Designing a nanobody against a DUF2249 domain-containing protein

Our target is a DUF2249 domain-containing protein from Pseudomonadota: MQEIDVRGLPPPEPFENIMRTLQKLPAEETLQVLIHREPFPLYEALRNSGYTWQANALEDGSFNILITRAA

Our starting nanobody, numbered sequentially along the chain, is: QLQLVESGGGLVQAGGSMRLSCAASGFSIFAPMGWHRQAPGKQRELVAKIYLRTTNYDDSVKGRFTISRDNTKNTVYLQMNSLKVEDTAVYYCAAKSFDDLRIDDYWGQGTQVTVSS

Every structure and outcome here is a computer prediction, and none was measured.

We begin with Tyr51Met in the binder's CDR2 loop, where the tyrosine rests on the target's Ala45, Asn48 and Ser49. This mutation is predicted to worsen binding, so we leave it behind. The mutant cannot be placed reliably on the target, which leaves the cause open.

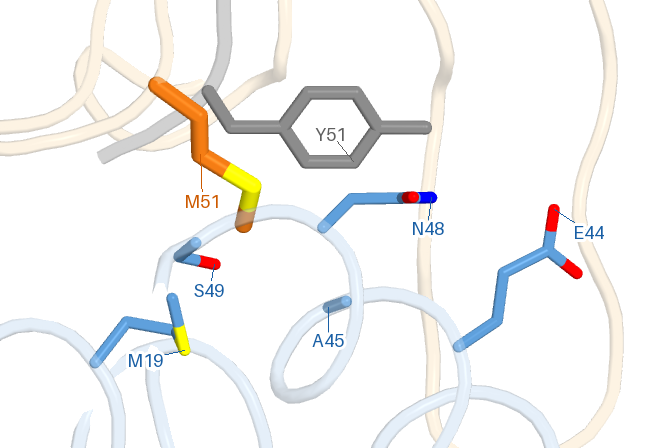
Tyr51Met is shown with the old side chain gray, the new one orange and target residues, including Ala45, Asn48 and Ser49, blue. Throughout, dashed lines are the polar contacts of just the one model drawn; the text counts only contacts that most of the models share.

Next we pair Arg53Tyr with Asp99Tyr. Arg53, in CDR2, hydrogen-bonds to the target's Leu22 backbone and Tyr51, and lies against that tyrosine and the like-charged Arg69. Asp99, in CDR3, touches target Pro11. This mutant is modelled as a far weaker binder than the parent sequence and is dropped. With no dependable pose, we cannot divide the blame.

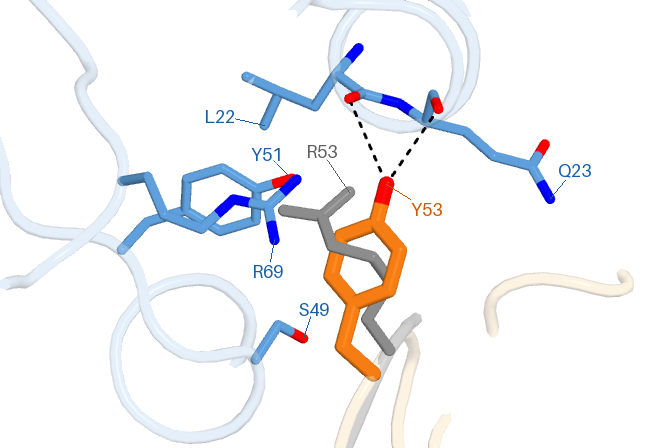
Arg53Tyr is shown with target Leu22, Tyr51 and Arg69.

Arg53Met replaces that hydrogen-bonding arginine alone. The binder bearing it is predicted to stick worse than the parent sequence, so arginine stays. Its placement is uncertain, but methionine lacks arginine's hydrogen-bond donors, which may matter here.

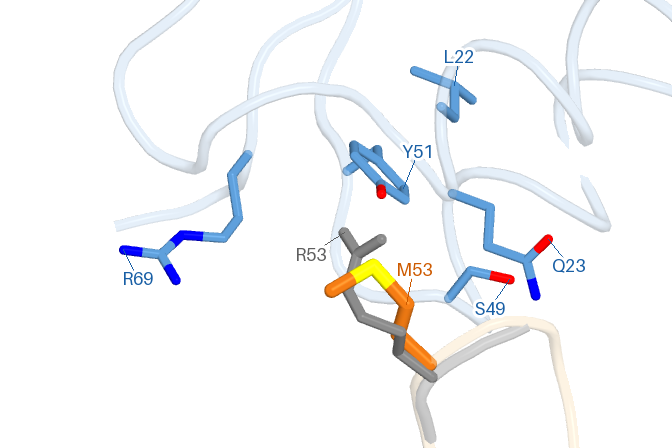
Arg53Met is shown with target Leu22, Tyr51 and Arg69.

In CDR1, Phe30Ile replaces a ring lying against the target's helical Phe15, Met19, Arg20 and Gln23. With this mutation, affinity is expected to fall sharply, and we discard it. No clear pose emerges; perhaps a smaller, branched side chain cannot cover the same surface.

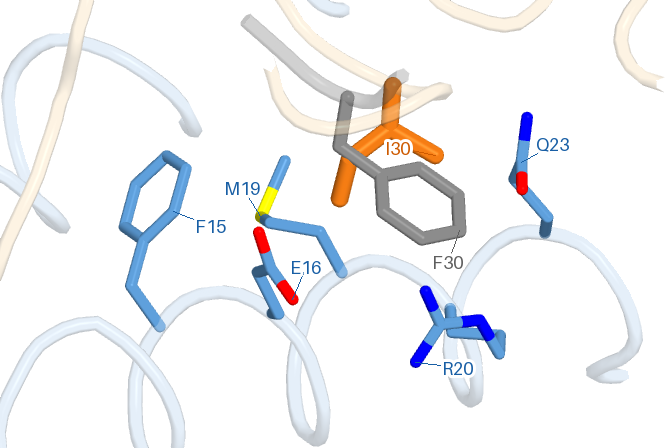
Phe30Ile is shown with target Phe15, Met19, Arg20 and Gln23.

Consider Leu101Asp in CDR3, where the leucine leans on target Arg37. It leaves predicted binding about the same, and we keep leucine. The aspartate forms a salt bridge with Arg37, which may only repay the lost packing and the cost of drawing a charge out of water.

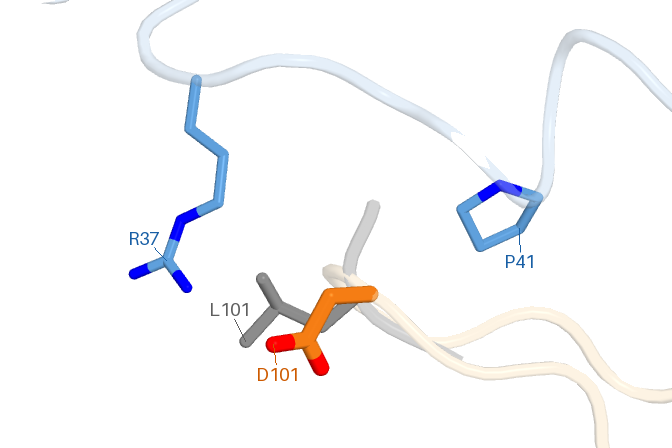
Leu101Asp is shown with target Arg37 and Pro41.

Arg53Thr returns us to the arginine that reaches target Leu22, Tyr51 and Arg69. The mutant is computed to be a weaker binder and is set aside. We have no trustworthy pose, but the result suggests that a short polar side chain cannot stand in for arginine either.

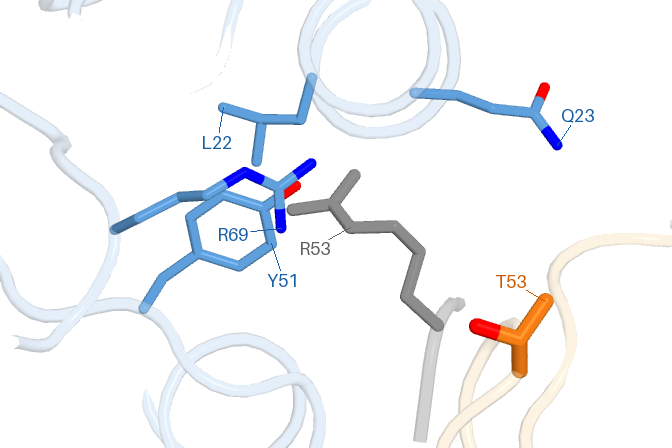
Arg53Thr is shown with target Leu22, Tyr51 and Arg69.

Pro32Leu changes a CDR1 proline that only grazes target Phe15. The binder bearing it is predicted to stick better, and it becomes the parent sequence. Leu32 settles against target Asn48. Elsewhere, binder Tyr51, Phe98 and Asp99 gain contact with target Met19, Glu44 and Pro12 respectively, while binder Ser28 lets go of target Glu16, and Phe30 of target Phe15. The benefit may come from both the new packing and this wider resettling.

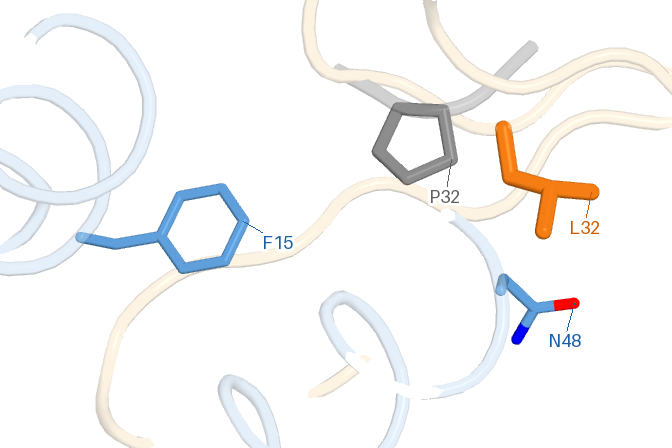
Pro32Leu is shown with target Phe15 and Asn48.

Now we combine Phe98Asp and Ile103Val in CDR3. Phe98 covers target Phe15, Pro41, Glu44 and Ala45, and Ile103 also meets Pro41 and Glu44. With both mutations, affinity is expected to drop steeply, so we reject the pair. No reliable pose is found. A negative charge on a largely nonpolar patch beside Glu44 could be costly, though this mutant does not isolate that effect.

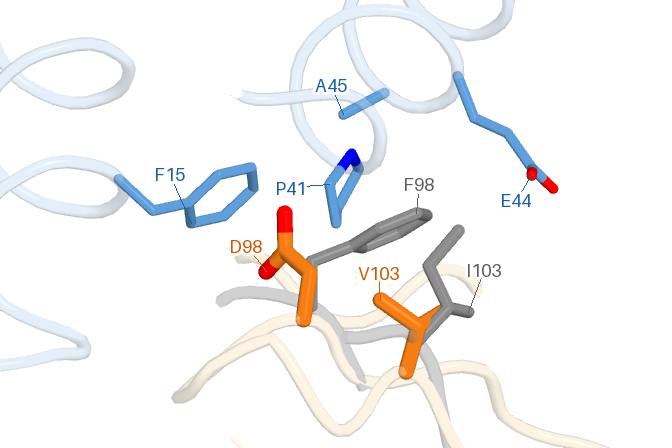
Phe98Asp and Ile103Val are laid onto the earlier design's pose, with target Phe15, Pro41, Glu44 and Ala45.

Consider Arg53Thr with Phe98Trp. In the current parent sequence, Arg53 merely sits near target Arg69, while Phe98 covers the patch we just saw. The pair greatly worsens predicted binding and is dropped. Its pose is unresolved. Tryptophan may be too bulky, but Arg53Thr was already unfavorable by itself.

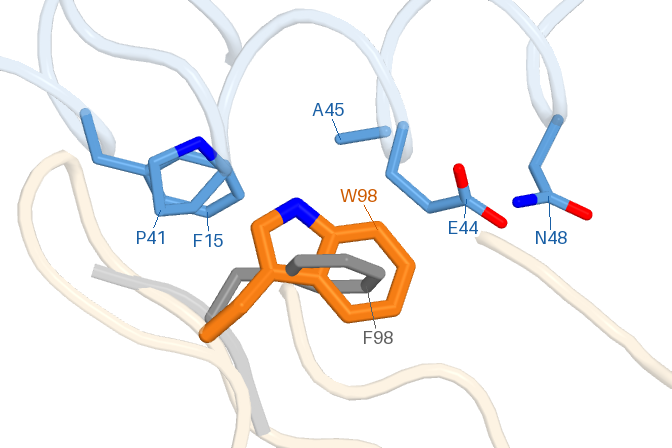
Phe98Trp is shown with target Phe15, Pro41, Glu44 and Ala45.

Ser28Ala and Leu32Lys come together in CDR1, where Ser28 brushes target Glu16 and Leu32 rests on target Asn48. This mutant is modelled as a far weaker binder, and we pass it over. Ala28 makes no lasting contact, and Lys32 both touches and hydrogen-bonds to Asn48. Binder Lys49 loses its own bond to Asn48, while binder Tyr51 and Phe98 lose target Met19 and Pro41 respectively. The lysines may compete, although we cannot rule out Ser28Ala.

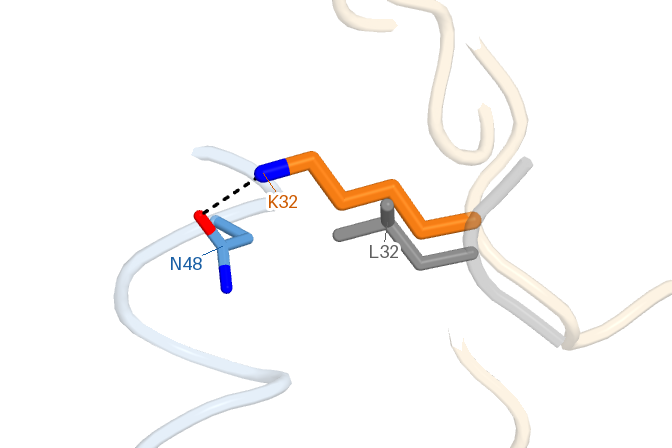
Leu32Lys is shown with target Asn48.

Next come Thr54Val and Ile103Val. Thr54, in CDR2, skims target Asn48, Ser49 and Gly50, and Ile103 meets target Pro41 and Glu44. The binder bearing both is predicted to stick better, so both join Leu32 in the parent sequence. Val54 and binder Leu52 now press against target Ser49, while Val103 keeps only Pro41. Closer CDR2 packing is a plausible reason, but neither mutation is tested alone.

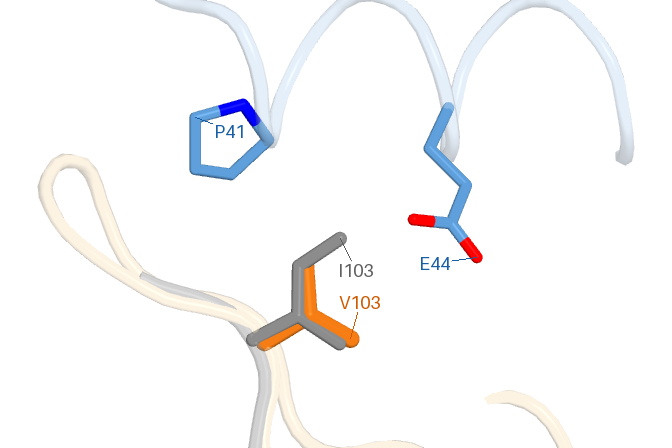
Ile103Val is shown with target Pro41 and Glu44.

Asp99Ile replaces the CDR3 aspartate that now lies against Pro12 in a target loop. With this mutation, affinity is expected to decrease greatly, so aspartate stays. Ile99 only grazes target Pro11 and Pro41, binder Leu101 loses Pro11, and binder Arg53 is no longer close to target Arg69. A branched, nonpolar side chain may disturb how CDR3 sits.

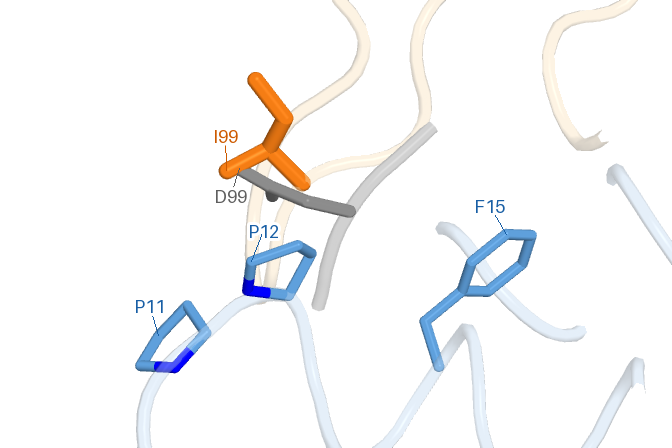
Asp99Ile is shown with target Pro11, Pro12 and Phe15.

Consider Tyr51Met on the present parent sequence, where the binder's tyrosine touches target Met19, Ala45, Asn48 and Ser49. It improves predicted binding, and we carry it forward. Methionine keeps all of these but Met19. Binder Ser28 and Arg53 regain hydrogen bonds to target Glu16 and Tyr51, and binder Phe30 regains target Phe15. The same mutation was unfavorable at the start, so its value depends on context: perhaps the flexible side chain fits only once the intervening mutations have reseated the binder.

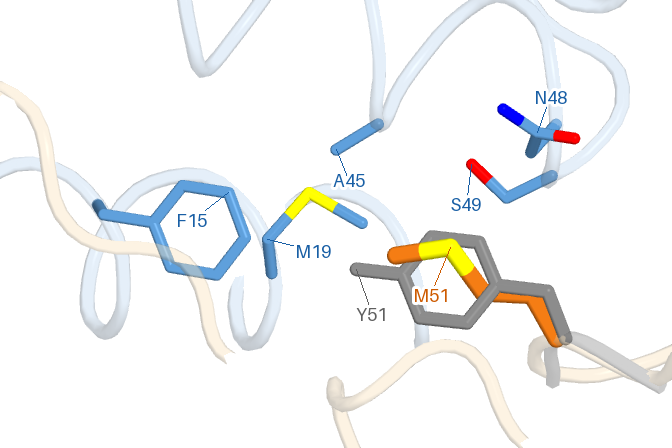
Tyr51Met is shown with target Met19, Ala45, Asn48 and Ser49.

Phe30Thr replaces the CDR1 ring that now spans target Phe15, Glu16, Met19 and Arg20. The mutant is computed to be a weaker binder and is not kept. Thr30 hydrogen-bonds to Glu16 and touches Glu16 and Met19, while binder Ile29 picks up Arg20. The new bond apparently cannot make up for the ring's broad coverage.

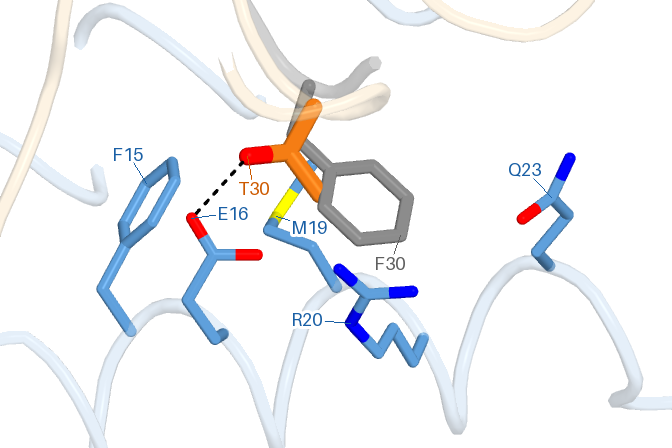
Phe30Thr is shown with target Phe15, Glu16, Met19 and Arg20.

Phe98Leu changes only the CDR3 ring over target Phe15, Pro41, Glu44 and Ala45. The binder bearing it is predicted to stick worse, so phenylalanine remains. Leucine no longer reaches Ala45, and binder Phe30 and Asp99 lose target Phe15 and Pro11 respectively. This patch seems to select for shape as well as nonpolar character.

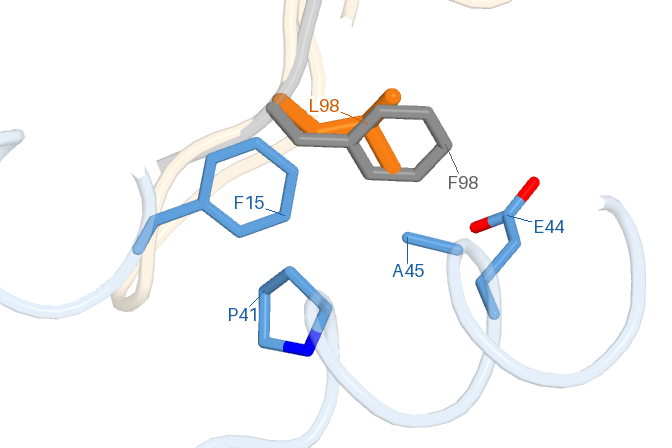
Phe98Leu is shown with target Phe15, Pro41, Glu44 and Ala45.

We try Phe30Ile on the present parent sequence, with the ring against target Phe15, Glu16, Met19 and Arg20. Affinity is expected to fall sharply, and we discard the mutant. Isoleucine holds only Phe15 and Met19, and binder Ser28 loses its bond to Glu16, although binder Leu52 gains target Gln23. Once more, the flat ring's reach along the helix appears to matter.

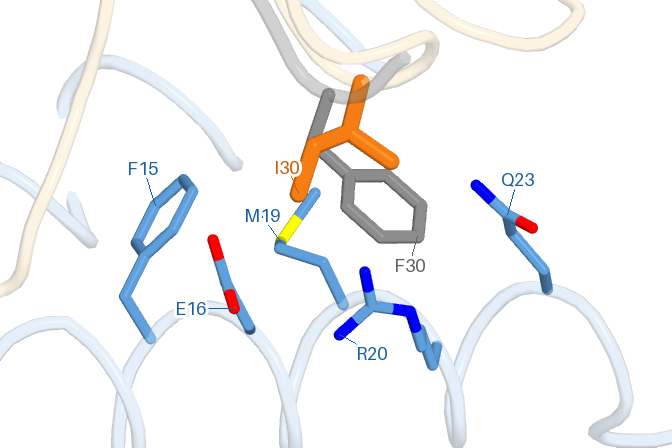
Phe30Ile is shown with target Phe15, Glu16, Met19 and Arg20.

Consider Ile29Thr with Leu101Met. Ile29, in CDR1, scarcely meets target Gln23, and Leu101 rests on target Pro11 and Arg37. The pair leaves predicted binding about the same, and the parent sequence stands. Thr29 has no stable contact and Met101 keeps only Pro11, which suggests some tolerance at these positions.

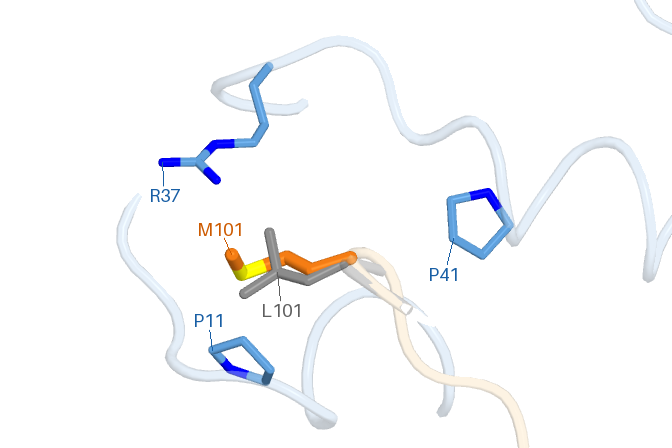
Leu101Met is shown with target Pro11, Arg37 and Pro41.

Our best design therefore carries Pro32Leu, Tyr51Met, Thr54Val and Ile103Val. It is predicted to bind far better than the start, with a confidently modelled interface, and its sequence is: QLQLVESGGGLVQAGGSMRLSCAASGFSIFALMGWHRQAPGKQRELVAKIMLRVTNYDDSVKGRFTISRDNTKNTVYLQMNSLKVEDTAVYYCAAKSFDDLRVDDYWGQGTQVTVSS

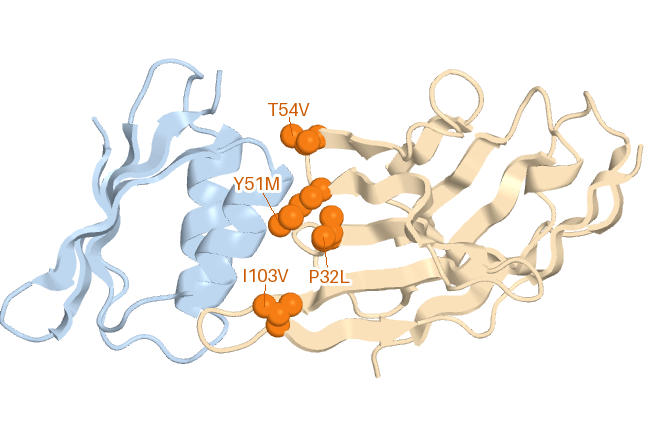
The whole final complex is shown with the target pale blue, the binder pale orange and the side chains that differ from the start as orange spheres.

So what does this target want? The predictions favor phenylalanine at binder position 30, along the target helix from Phe15 to Arg20, and at 98, over target Phe15, Pro41, Glu44 and Ala45. Around target Asn48 and Ser49 they favor nonpolar packing from binder Leu32, Leu52 and Val54, the last adopted together with Val103. Met51 is favored with those residues in place.

Among polar residues, they favor keeping binder Arg53 by target Tyr51, despite the nearby positive charge, and binder Asp99 by target Pro11 and Pro12. Binder Lys49 hydrogen-bonds to target Asn48, and binder Lys96 and Asp100 form salt bridges with target Glu44 and Arg37, though no mutant changes these residues. Binder positions 29 and 101 look more forgiving. The predictions argue against shrinking either phenylalanine, replacing Arg53 or making position 99 hydrophobic, and against assuming that a new hydrogen bond or salt bridge will outweigh the packing it replaces.